Student: Which surface of the target does this binder cover?

Tutor: A mostly helical patch toward the C-terminus of a thioredoxin-related protein from Flavobacteriaceae, where hydrophobic side chains lie among charged ones. Every structure and binding effect we discuss is computed rather than measured.

Student: The target sequence is: MRSALLFIGFLFLWSSSLSAQVLFETSLKEAFKKAKEQNKIVFVEYYNSDCPVCKRLGDLLRNDSLVAAYYNKNFINYAMNTNGSLADEDNTFISESNLHFESVPVLLFFDKNKEFLHHSGVNVDAEHLINEGKKAKHPDFRTSGLKAKYDKGDRSVKTLYAYCDLLLVNKNEAMLKKVSQELFESFKKEELPTKKSYIVLKQVVISPENGFFQYWMAHLDDLKGFETGYKAGTEKSYLEKIVLNELRDPNIKNWSTTKKEQFKSYILKLNITDQPEVYFE

The starting minibinder is: KYSFGPGVTPQDELDFYLKILRRFLKRRRPGLSPEDVQAIMNEFRDAFNAAESADEAIDVFRRFLK

How do we tell their residues apart?

Tutor: Binder positions run to 66, and every target residue we mention is numbered 100 or higher. Each mutant is compared with the current lead, initially the starting design.

Student: In helix 1, Arg27 forms a salt bridge with target Glu281, while Leu65 in helix 3 rests against Thr273. What do p.Arg27Asn and p.Leu65Trp do?

Tutor: The mutant is predicted to bind worse and is dropped. Asn27 hydrogen-bonds to Gln275 and Glu281, and Trp65 only grazes Ile272. Losing either the charge pair or the leucine's fit could be responsible.

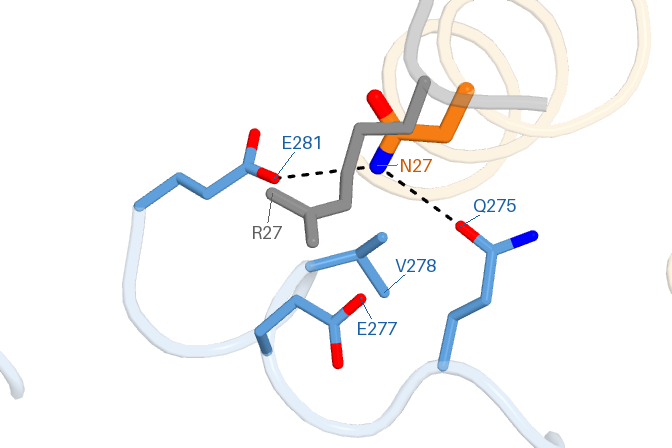
The p.Arg27Asn site near Gln275 and Glu281, with the old side chain gray, the new one orange and target residues blue. In every panel, a dashed line is a polar contact in that particular model; the text goes by what most predictions agree on, which may be fewer bonds.

Student: Glu13 in helix 1 pairs with Arg248, and Asp55 in helix 3 brushes Thr234 and Ser237. What about p.Glu13Met with p.Asp55Ser?

Tutor: Predicted binding is stronger, making this the current lead. Met13 lies against Arg248, Ser55 keeps the light contacts, and binder Phe4 gains a backbone hydrogen bond to Asn245. Methionine may suit arginine's hydrocarbon stem, though either mutation could supply the gain.

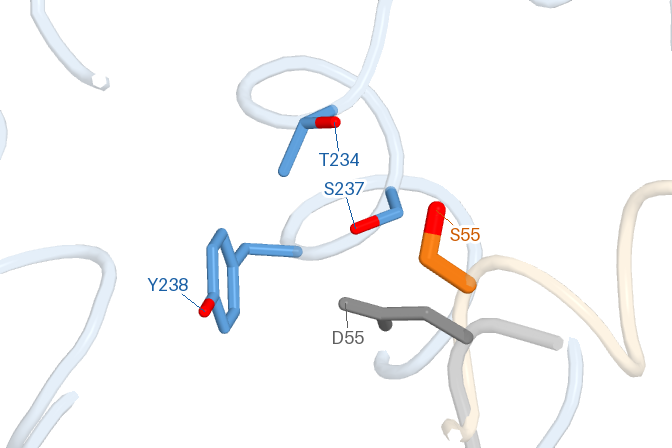
The p.Asp55Ser site beside Thr234, Ser237 and Tyr238.

Student: Loop residue Val8 contacts Arg248. Arg62 in helix 3 sits near Lys236, pairs with Glu240 and bonds to Asn271's backbone. How do p.Val8Glu and p.Arg62Gln fare?

Tutor: They underperform in silico and are discarded. Glu8 forms a salt bridge with Arg248, but Gln62 keeps only a hydrogen bond to Glu240, and binder Ser3, Pro6 and Leu65 lose interactions. Removing the positive charge beside Glu240 may be costly.

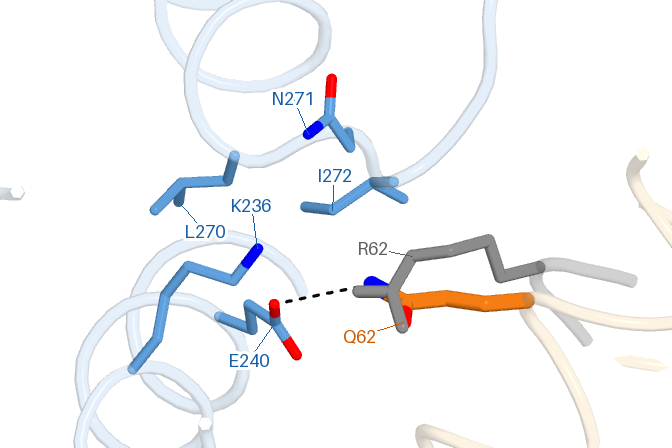
The p.Arg62Gln site with Lys236, Glu240 and Asn271.

Student: In helix 1, Phe16 nestles against Leu247, Arg248 and Tyr279, while Arg23 contacts Glu281 and bonds to Val278's backbone. What follows from p.Phe16Ile and p.Arg23Glu?

Tutor: This mutant scores far below the current lead, which stays. Its placement is too uncertain to describe contacts. Glu23 might be repelled by Glu281, or branched isoleucine might fit poorly, but the effects cannot be separated.

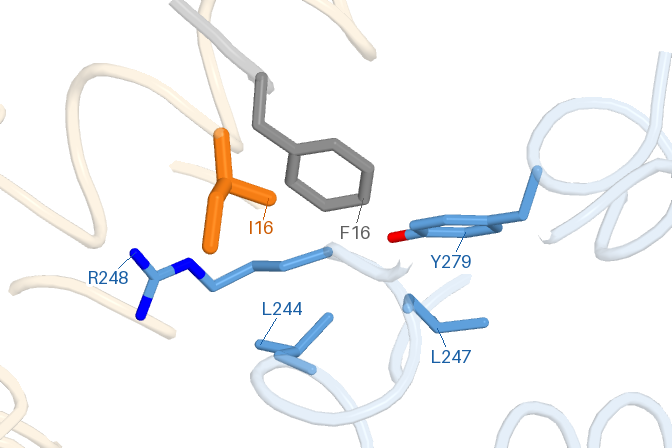
The p.Phe16Ile site with Leu247, Arg248 and Tyr279.

Student: In helix 3, Phe61 skims Tyr279, and Leu65 meets Thr273 through packing and a backbone hydrogen bond. And p.Phe61Lys with p.Leu65Gln?

Tutor: Predicted binding is weaker, so neither is kept. Both new residues make only glancing contacts, including with Ile272 and Tyr279. Flexible polar side chains probably pay for shedding water here and get little back.

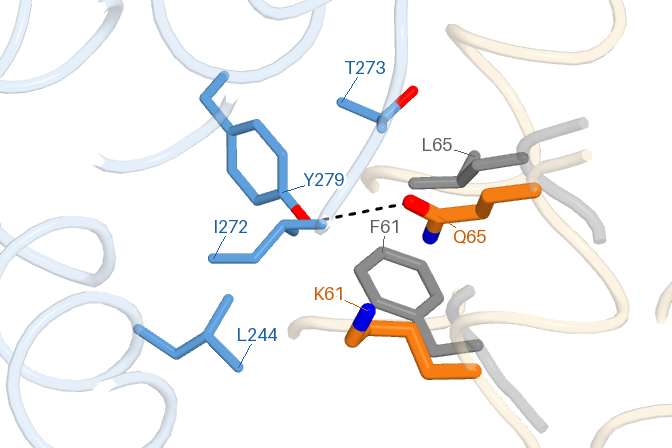
The p.Phe61Lys and p.Leu65Gln sites with Leu244, Ile272, Thr273 and Tyr279.

Student: Met13 leans on Arg248, and Ser55 lightly meets Thr234 and Ser237. What happens with p.Met13Asp and p.Ser55Asp?

Tutor: The pair is inferior by the score and is set aside. Asp13 forms a salt bridge with Arg248 and Asp55 makes faint contacts, while binder Ser3, Phe4 and Pro6 lose interactions. Neutral residues again seem preferable to acids at this pair of positions, despite the salt bridge.

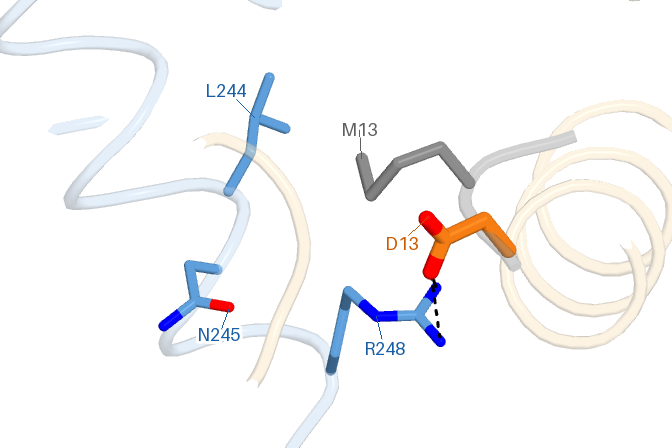
The p.Met13Asp site with Leu244, Asn245 and Arg248.

Student: In the binder's opening loop, Ser3 hydrogen-bonds to Glu102, and Phe4's backbone to Asn245. What of p.Ser3Leu and p.Phe4Pro?

Tutor: That mutant is predicted to bind worse, so the current lead holds. Leu3 still contacts Glu102, but both hydrogen bonds disappear. Leucine lacks a hydroxyl and proline a backbone NH, which plausibly explains the result.

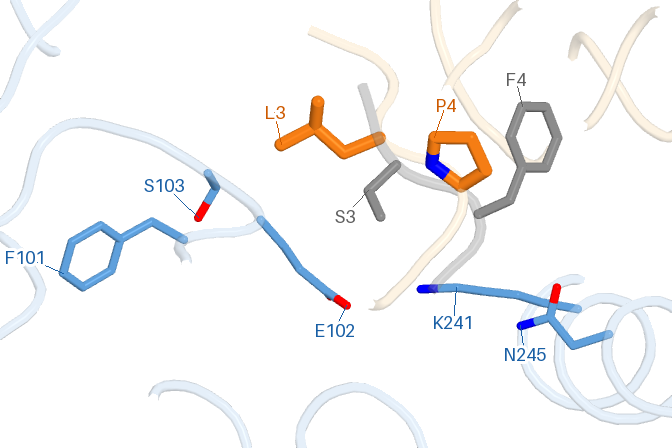
The p.Ser3Leu and p.Phe4Pro sites with Glu102, Lys241 and Asn245.

Student: Phe61 still only skims Tyr279. How does p.Phe61His do alone?

Tutor: It outperforms the current lead in silico and replaces it. His61 settles against Leu244 and Tyr279 and hydrogen-bonds to the tyrosine. A compact ring with polar nitrogens apparently offers a combination that phenylalanine and lysine lack.

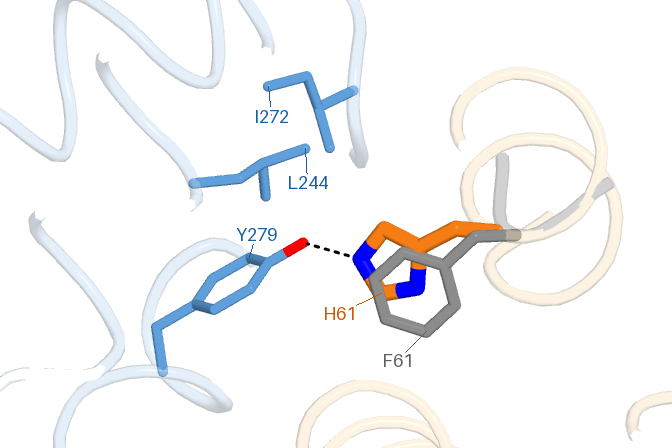
The p.Phe61His site with Leu244, Ile272 and Tyr279.

Student: Loop residue Gly5 grazes Glu102, Lys241 and Asn245. What does p.Gly5Ser do?

Tutor: It scores about the same and is not adopted. Ser5 rests against Asn245, while Phe4's backbone bond shifts from Asn245 to Lys241, perhaps an even trade.

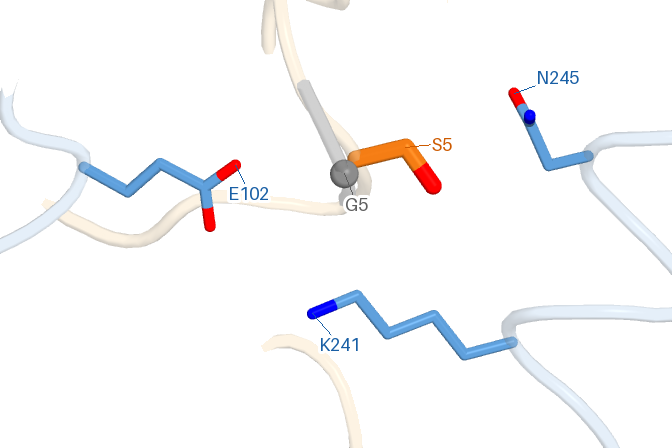
The p.Gly5Ser site with Glu102, Lys241 and Asn245.

Student: Tyr17 in helix 1 lies against Leu244, and Ala54 in helix 3 just reaches Lys241. What about p.Tyr17Phe with p.Ala54Val?

Tutor: This mutant is superior by the score and becomes the current lead. Phe17 retains the Leu244 contact, Val54 presses against Lys241, and binder Arg23, Phe24 and Ser55 gain interactions, although His61 and Arg62 lose some packing. A better nonpolar fit is plausible, but neither mutation can be credited alone.

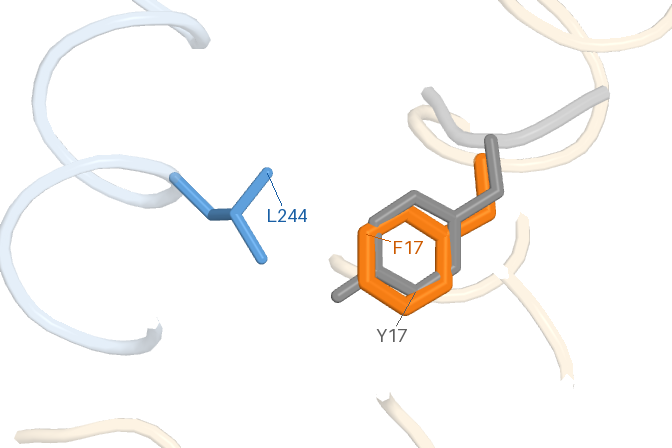
The p.Tyr17Phe site beside Leu244.

Student: Val8 and Met13 both rest against Arg248. How do p.Val8Glu and p.Met13Gly compare?

Tutor: Predicted binding is essentially unchanged, and the current lead stays. Glu8 pairs with Arg248, which Gly13 hardly reaches. The new salt bridge may offset the lost packing.

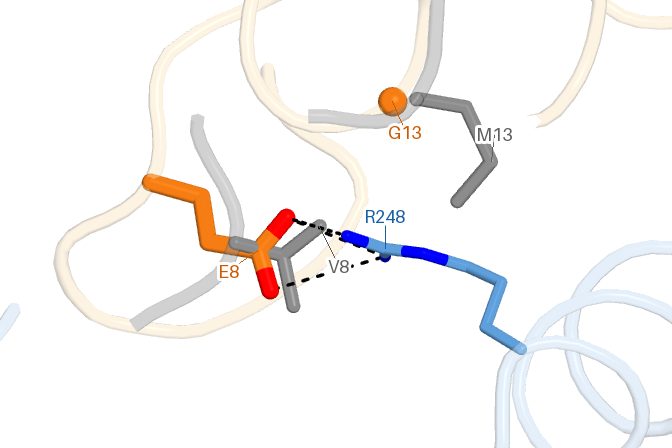
The p.Val8Glu and p.Met13Gly sites around Arg248, with the old binder overlaid on the new pose.

Student: Arg23 now bonds to the backbones of Val278 and Tyr279, and Ser55 contacts Thr234. What comes of p.Arg23Asn and p.Ser55Ala?

Tutor: They score roughly level with the current lead and are not kept. Both new residues make only light contacts, but binder Arg28 gains a hydrogen bond to Gln275 and a salt bridge with Glu277, which may compensate.

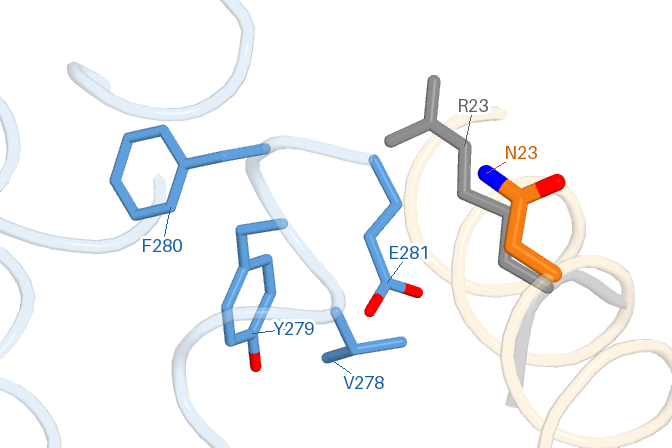
The p.Arg23Asn site with Val278, Tyr279 and Glu281.

Student: Arg28 in helix 1 brushes Gln275, while Arg62 pairs with Glu240 and bonds to Asn271's backbone. And p.Arg28Lys with p.Arg62Lys?

Tutor: The mutant performs similarly in silico, so the arginines remain. Lys28 lies against Gln275, and Lys62 preserves the salt bridge while contacting Ile272. Alongside the glutamine mutant, this suggests that charge matters more than exact shape at position 62.

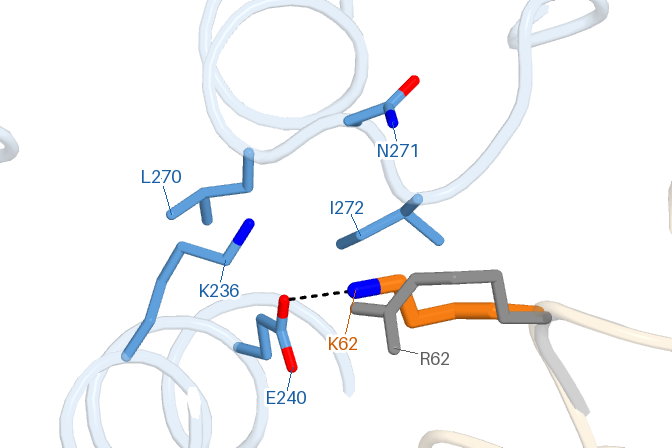
The p.Arg62Lys site with Lys236, Glu240 and Ile272.

Student: Phe16 contacts Leu247, Arg248 and Tyr279, and Val54 meets Lys241. What do p.Phe16Glu and p.Val54Phe give?

Tutor: Predicted binding is about equal, and neither is carried forward. Glu16 retains packing only with Arg248, whereas Phe54 spreads across Ser237, Tyr238 and Lys241. A gain at one site may mask a loss at the other.

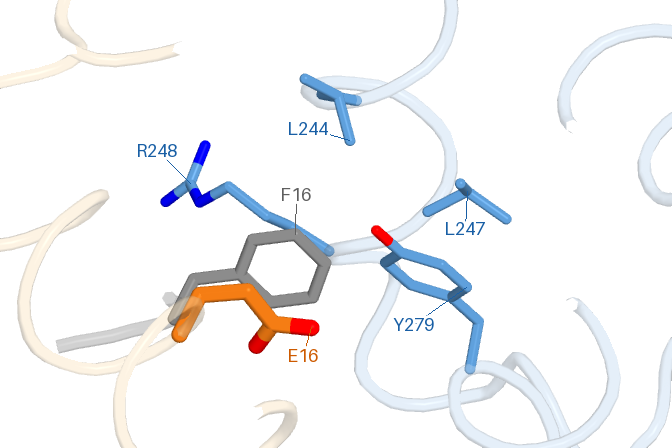
The p.Phe16Glu site with Leu247, Arg248 and Tyr279.

Student: Which design ranks highest overall?

Tutor: The one carrying p.Glu13Met, p.Tyr17Phe, p.Ala54Val, p.Asp55Ser and p.Phe61His. It is predicted to bind far better than the start, with a confidently modelled interface.

Its sequence is: KYSFGPGVTPQDMLDFFLKILRRFLKRRRPGLSPEDVQAIMNEFRDAFNAAESVSEAIDVHRRFLK

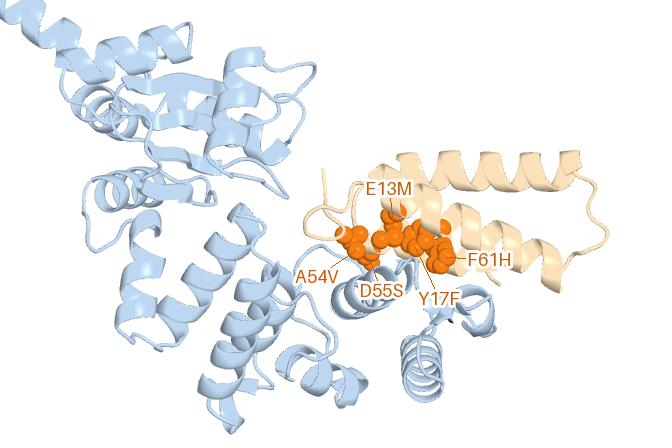
The final complex, with the target pale blue, the binder pale orange and side chains differing from the start as orange spheres.

Student: So what does this target want from a binder?

Tutor: The predictions favor a nonpolar face, with binder Phe16, Phe17, Ile20, Phe24 and Ile58 covering target Leu244, Leu247, Val278 and Tyr279. The best-isolated preference is histidine at 61, hydrogen-bonding to Tyr279. Paired mutations support Met13, Val54 and a small neutral residue at 55.

Around that face, they favor a positive residue at 62 for Glu240, Arg27 for Glu281, leucine at 65, and a loop that keeps its hydrogen bonds at 3 and 4. They disfavor acids at both 13 and 55, Lys61 with Gln65, and especially Ile16 with Glu23. An added salt bridge to Arg248 is no guarantee of stronger predicted binding.